# Fitting a nanobody to an acidic, partly hydrophobic helical surface

This site posed a mixed chemical problem: aspartates and glutamates lay beside exposed phenylalanines and isoleucines, with lysine and arginine nearby. A binder had to cover the hydrophobic groups without burying charges that lacked a partner. The target was the Spiroplasma UPF0122 protein SALLE_v1c06640, possibly just one domain of it, and the binder was a 116-residue nanobody.

Target sequence: MTSNFEKNDHVIELFDIYKNFLTTKQKQYFEFYFFEDFSLQEIAEEHQISRAAVSDSIKNAIKLLEECEEKVKLLKITQSIRNILEEYKDDADNKIKELINKIEKEI

Starting nanobody: EVQLVESGGGLVQAGGSLRLFCAASGFSLRSYIIAWLRQAPGKRREWVALITISGGAYYADSVKDRFTISRDNAKNTVSLQMNSLKPEDTAIYFCARRISKSDLLWGQGTQVTVSS

All structures here were modeled, and every statement about binding is a prediction drawn from those models, not a measurement. Numbering runs sequentially along each chain, without an antibody scheme. Each variant was made from, and compared with, the best design up to that point, called the working design.

## Variant 1: Y58T

The binder's Tyr58, in CDR2, lay against target Phe15, Asp16 and Phe35 and hydrogen-bonded to Asp16 and Lys19. With threonine there, the nanobody was predicted to bind far worse. No reliable complex emerged. Threonine has a hydroxyl too, but probably lacked the reach and surface to stand in for the ring.

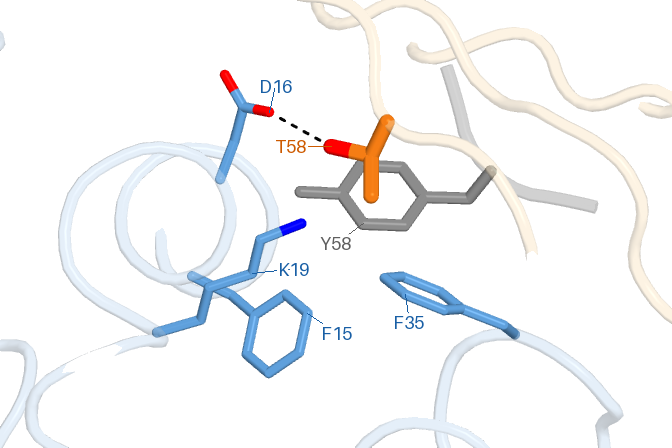
Y58T beside target Phe15, Asp16, Lys19 and Phe35, with the old side chain gray, the new one orange and target residues blue. The close-ups each come from a single predicted structure, whose polar contacts are dashed; some don't hold up in repeat predictions, and the text doesn't count them.

## Variant 2: I33F

Ile33 in CDR1 nestled against target Asp9, Ile12 and Glu13. Predicted binding was far worse with phenylalanine, and the model could not place the nanobody with confidence. A rigid ring may have been too bulky so close to the helix.

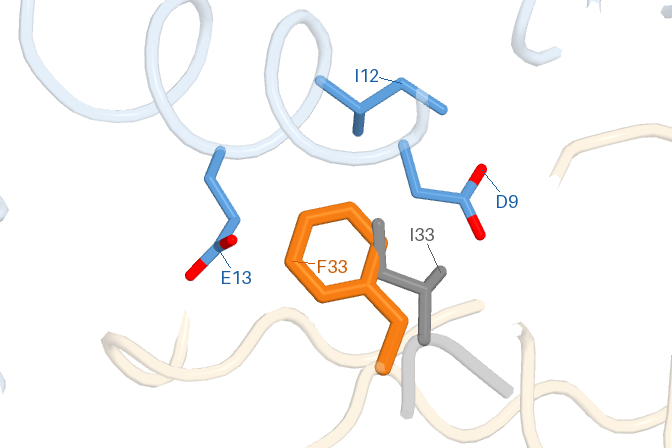
I33F with target Asp9, Ile12 and Glu13.

## Variant 3: K101S/L104R

In CDR3, Lys101 formed a salt bridge with target Glu6, while Leu104 had no consistent partner. The pair of mutations was predicted to bind better and became the working design.

Ser101 only grazed target Lys7, and Arg104 only grazed Asp37. In later models, Ser101 hydrogen-bonded to the Lys7 backbone and Arg104 formed a salt bridge with Asp37. Either might have helped, but their effects were not separated.

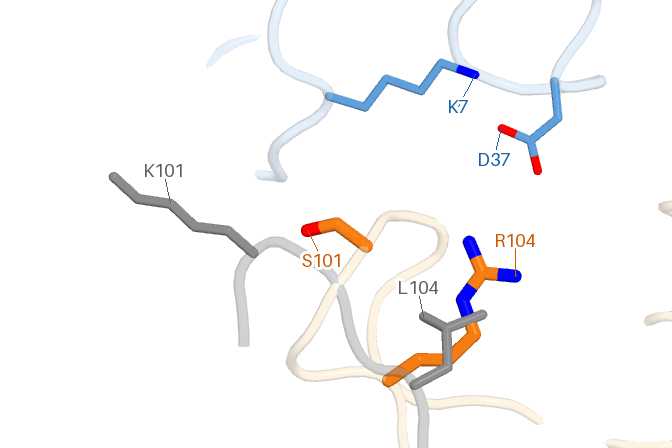
K101S/L104R near target Lys7 and Asp37, with the old binder overlaid on the new pose.

## Variant 4: I33N/S54F

These mutations replaced Ile33, on target Asp9, Ile12 and Glu13, and CDR2's Ser54, which hydrogen-bonded to target Arg82. The variant was predicted to bind about as well and was not kept.

Asn33 hydrogen-bonded to Asp9 and Glu13, and Phe54 covered target Glu13, Ile17, Leu75 and Thr78. The binder's Ile53, however, lost its backbone hydrogen bond to Glu13. Gains and losses may have canceled.

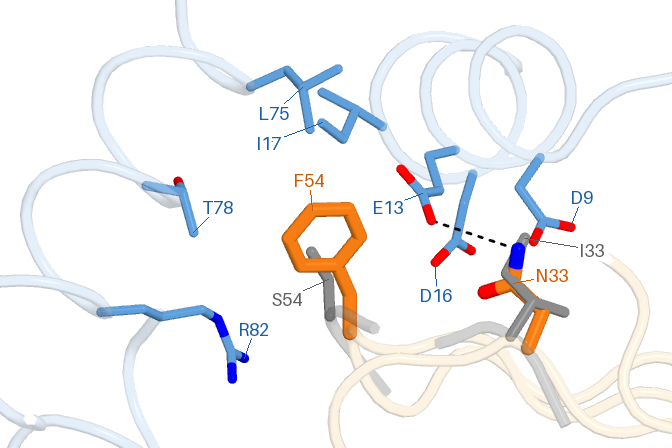
I33N/S54F among target Asp9, Glu13, Ile17, Leu75, Thr78 and Arg82.

## Variant 5: I33N/T52K

Here Ile33 changed along with CDR2's Thr52, which rested on target Asp16 and hydrogen-bonded to it. This combination was predicted to bind far worse, with no trustworthy pose. Since Asn33 had been accommodated before, lysine was the likelier culprit, perhaps too long for the space despite its complementary charge.

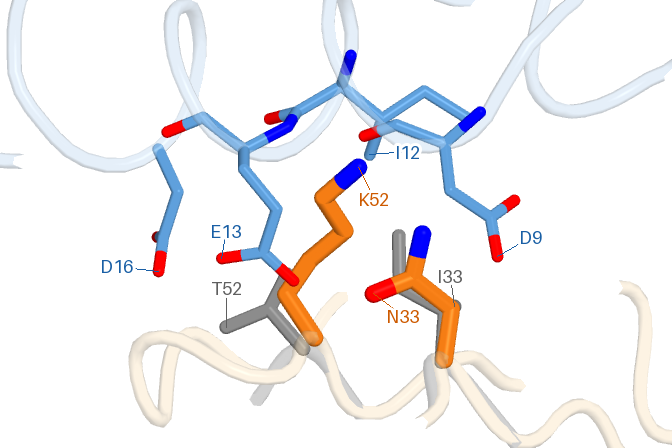
I33N/T52K overlaid on the earlier design's pose, with target Asp9, Ile12, Glu13 and Asp16.

## Variant 6: I33G/Y58M

This variant removed the Ile33 side chain from target Ile12 and its neighbors, and the Tyr58 ring from Phe15 and Phe35. It was predicted to bind worse.

Gly33 offered only a backbone hydrogen bond to target Asp9. Met58 still touched Phe15, Asp16 and Phe35, but without tyrosine's hydrogen bonds. The binder's Thr52 and Ile53 also lost theirs, and new framework contacts apparently did not compensate.

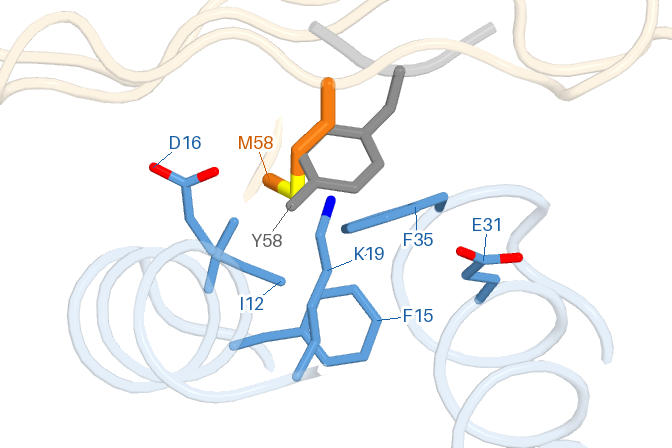
Y58M with target Phe15, Asp16, Lys19 and Phe35.

## Variant 7: S54L/Y58H

Ser54 had been hydrogen-bonding to target Arg82, and Tyr58 to Asp16 and Lys19. Leucine and histidine in their places gave worse predicted binding.

Leu54 lay against target Leu75, Thr78 and Arg82. His58 retained the phenylalanine contacts and the bond to Asp16, but not the one to Lys19. The smaller ring was a plausible cause, though leucine could have contributed.

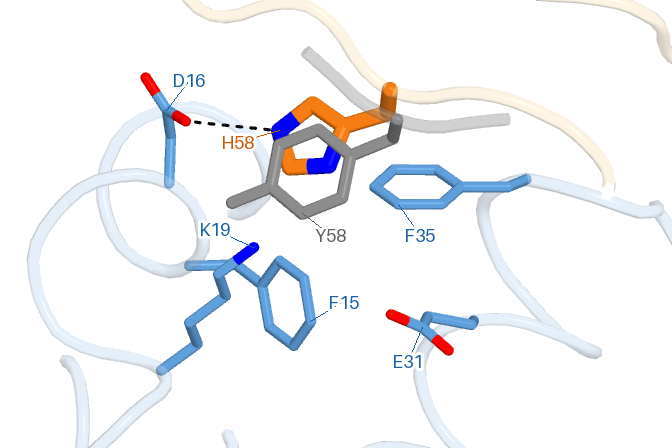
Y58H with target Phe15, Asp16, Lys19 and Phe35.

## Variant 8: I33R/R104L

Arginine replaced Ile33 beside target Asp9, Ile12 and Glu13, while Arg104, lightly touching target Asp37, reverted to leucine. The nanobody was predicted to bind far worse and found no dependable placement. The starting design had docked with Leu104, so crowding by Arg33 seemed the better explanation.

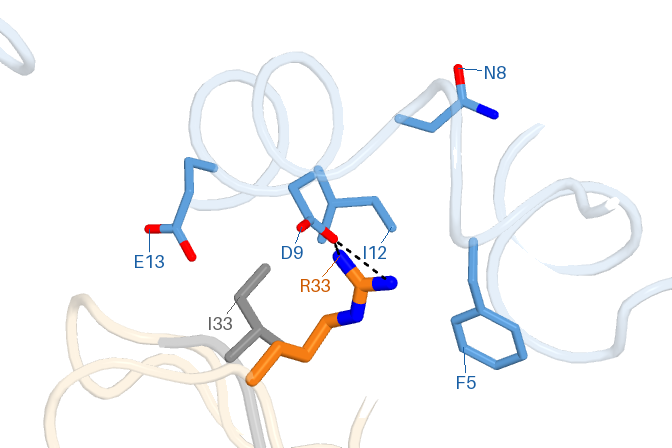
I33R near target Asp9, Ile12 and Glu13.

## Variant 9: S54R

Ser54, the hydrogen-bond partner of target Arg82, was now changed alone. Arginine was predicted to bind better, and this became the working design.

Arg54 lay along target Asp16 and Ile17 and formed a salt bridge with Asp16. The binder's Arg98 also gained a hydrogen bond to the target's Phe34 backbone. Arginine's long stem and charged tip probably suited this hydrophobic and acidic spot well enough to offset the nearby positive charge of Arg82.

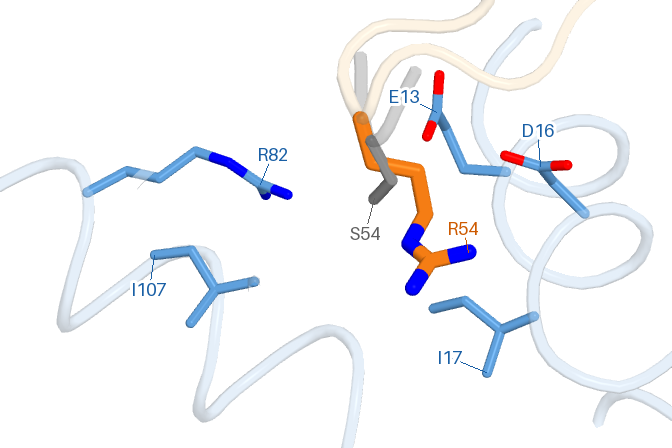
S54R among target Glu13, Asp16, Ile17 and Arg82.

## Variant 10: I33R/S100Q

Ile33, against target Asp9, Ile12 and Glu13, again became arginine, this time with a mutation at CDR3's Ser100, which touched target Asn8. The prediction was for far worse binding, without a credible pose. Gln100 could not be cleared, but the repeat suggested that acidic neighbors did not make room for arginine at position 33.

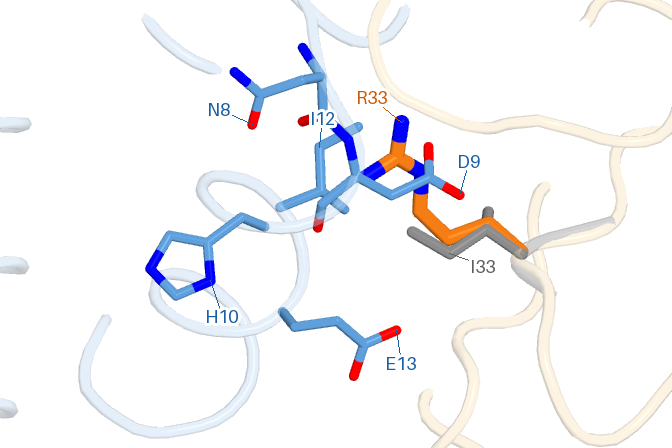
I33R overlaid on the earlier design's pose, with target Asn8, Asp9, Ile12 and Glu13.

## Variant 11: Y58L

Leucine alone replaced Tyr58, which had combined contact with target Phe15 and Phe35 with hydrogen bonds to Asp16 and Lys19. This variant was predicted to bind worse.

Leu58 touched the same residues but could not hydrogen-bond through its side chain. The binder's framework gained contacts, while its Arg54 stopped packing against Asp16 and its Arg30 lost target Lys89 and Glu104. Hydrophobic contact alone seemed insufficient here.

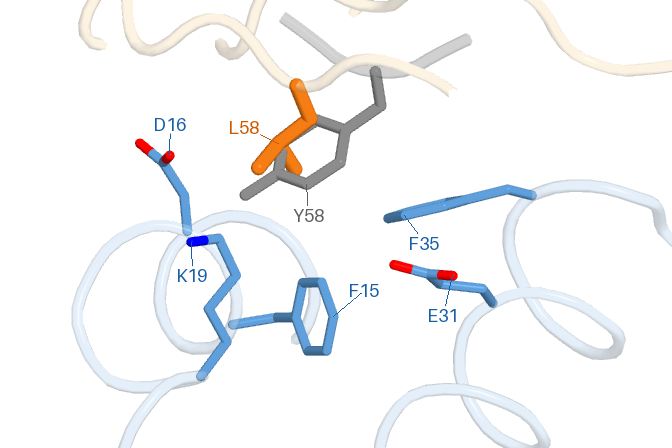
Y58L with target Phe15, Asp16, Lys19 and Phe35.

## Variant 12: I53V

Ile53 in CDR2 touched target Glu13 and hydrogen-bonded to it through the backbone. Valine left predicted binding essentially unchanged and was not adopted. It preserved those interactions and also touched target Arg82, suggesting that the extra carbon of isoleucine mattered little.

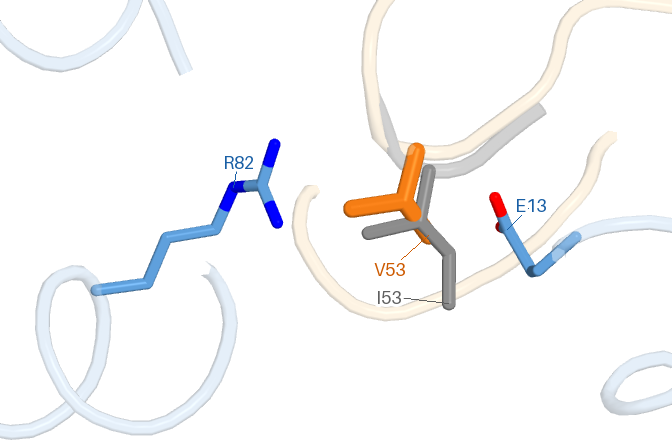
I53V with target Glu13 and Arg82.

## Variant 13: D103K

Asp103 in CDR3 had no steady contact with the target. The lysine variant was predicted to bind better and was carried forward.

Lys103 had no steady partner either, so direct contacts did not explain the gain. Elsewhere, the binder's Ile33 gained a backbone hydrogen bond to target Asp9, and framework Arg44 paired with target Glu42. Its Arg98 traded the Phe34 bond for contact with target Lys7. Reversing a negative charge near an acidic surface may have helped at a distance.

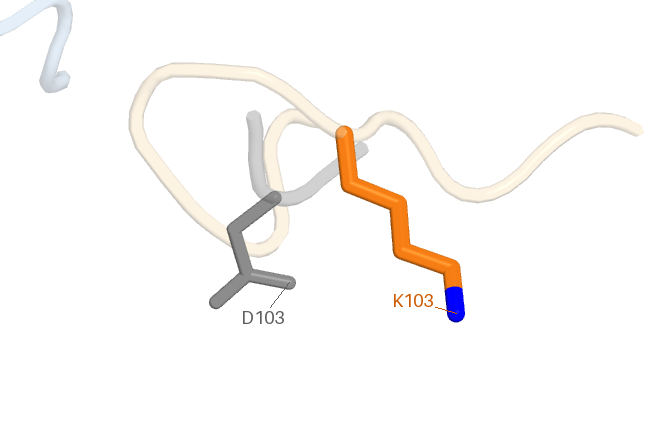
D103K with the old binder overlaid on the new pose and no target residue close enough to draw.

## Variant 14: L50I/S101W

Leu50 in CDR2 touched target Phe35, while Ser101 touched target Glu6 and hydrogen-bonded to the Lys7 backbone. Together, the mutations were predicted to bind far worse.

Ile50 still met Phe35, and Trp101 lay against Glu6 and Lys7 without the hydrogen bond. These modest changes did not account for so large a drop. Tryptophan's bulk or isoleucine's branching could have strained the fit.

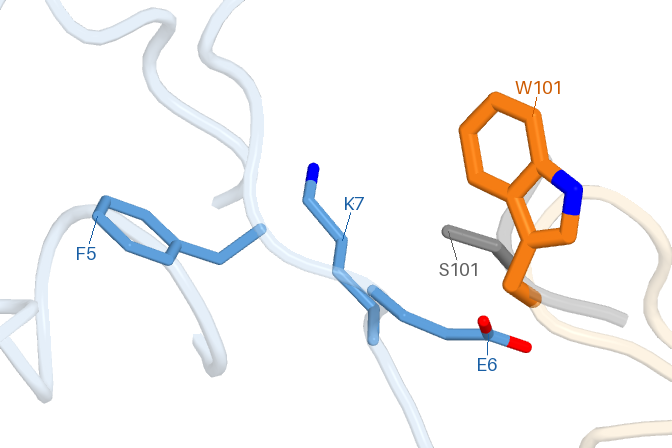
S101W beside target Phe5, Glu6 and Lys7.

## Variant 15: R104Y

Arg104 by now formed a salt bridge with target Asp37. With tyrosine, the nanobody was predicted to bind about the same, so arginine stayed. Tyr104 hydrogen-bonded to Asp37, suggesting that a neutral donor could serve as well as a charge.

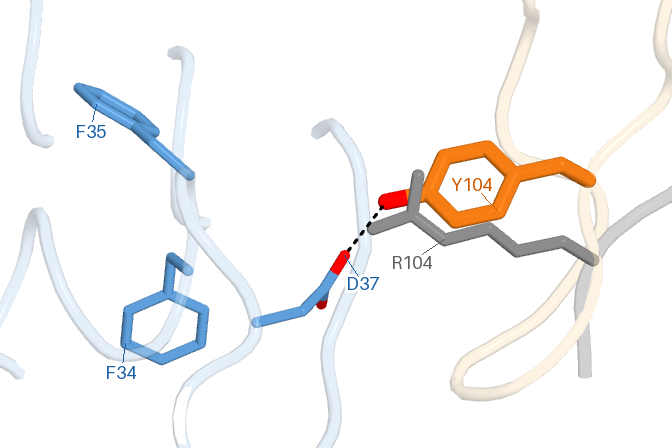
R104Y near target Phe34, Phe35 and Asp37.

## Variant 16: Y58T

Tyr58, still spanning target Phe15, Asp16, Lys19 and Phe35, became threonine in the updated working design. Predicted binding was worse, though the drop was smaller than in variant 1.

A complex formed this time, perhaps supported by the intervening mutations. Thr58 hydrogen-bonded to Lys19 but left the phenylalanines, and the binder's Arg54 no longer packed against Asp16. A hydroxyl without the ring appeared inadequate.

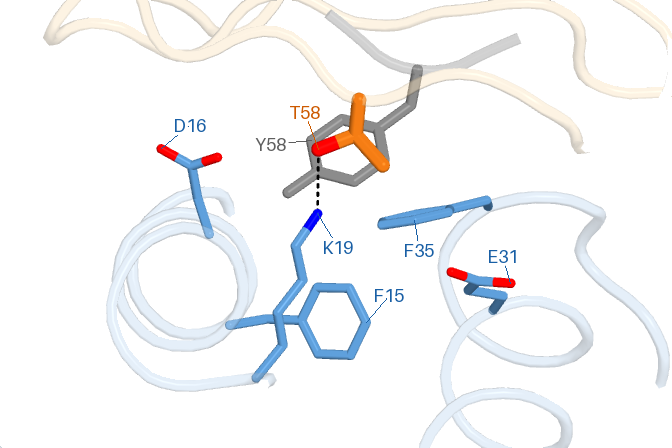
Y58T with target Phe15, Asp16, Lys19 and Phe35.

## Variant 17: R54G/Y58H

Arg54 and Tyr58 both engaged target Asp16, by salt bridge and hydrogen bond respectively. The double mutant was predicted to bind far worse.

Gly54 merely brushed target Glu13, Arg82 and Ile107. His58 bonded to Asp16 but only packed against Lys19, and the binder's Ile33 and Ser101 lost hydrogen bonds. Weakening the hold around Asp16 probably unsettled the other loops.

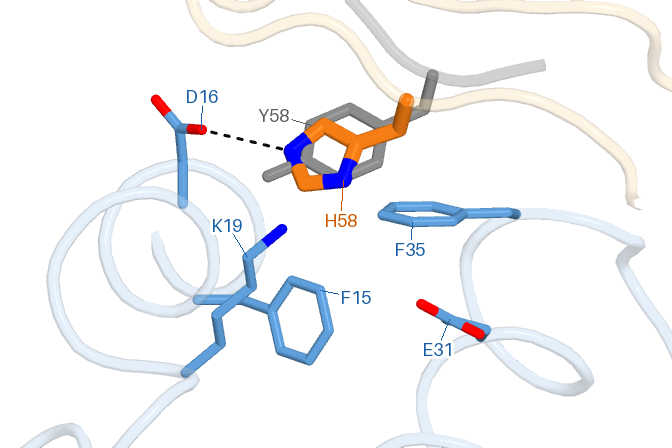
Y58H with target Phe15, Asp16, Lys19 and Phe35.

## What this target wants from a binder

The best design was variant 13, carrying S54R/K101S/D103K/L104R. It had a confidently modeled interface and was predicted to bind far better than the start.

Final nanobody: EVQLVESGGGLVQAGGSLRLFCAASGFSLRSYIIAWLRQAPGKRREWVALITIRGGAYYADSVKDRFTISRDNAKNTVSLQMNSLKPEDTAIYFCARRISSSKRLWGQGTQVTVSS

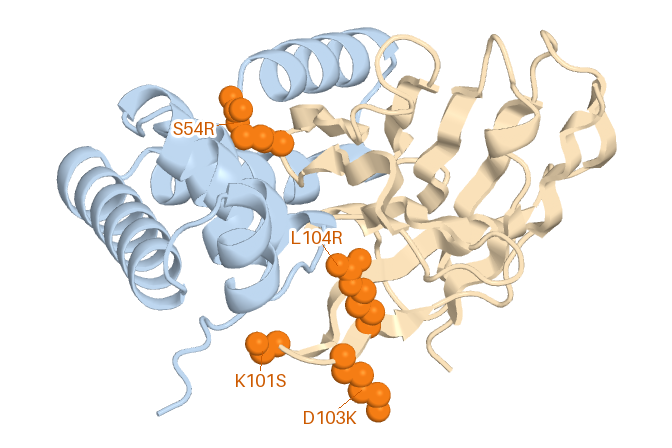
The final complex, with the target pale blue, the binder pale orange and side chains that differ from the start as orange spheres.

The predictions favored a CDR2 built around target Asp16, with compact Thr52, long and positive Arg54, and Tyr58. Tyrosine supplied both a ring for target Phe15 and Phe35 and hydrogen bonds to Asp16 and Lys19, and no variant replacing it kept pace. The binder's Trp47 and Leu50 also covered Phe35, while position 53 accepted isoleucine or valine.

Position 33 favored a modest side chain against target Asp9, Ile12 and Glu13. Around the edges, the favored design paired Arg30 with target Glu86, Arg44 with Glu42, and Arg98 and Arg104 with Asp37, although tyrosine also served at 104. It had a small serine at 101 and lysine in place of aspartate at 103.

The predictions argued against losing Tyr58 or putting phenylalanine at 33. Less certainly, since they came paired with other mutations, they disfavored Arg33, Lys52, Gly54 and Trp101. Positive charge appeared useful on this acidic target, but only where there was room for it.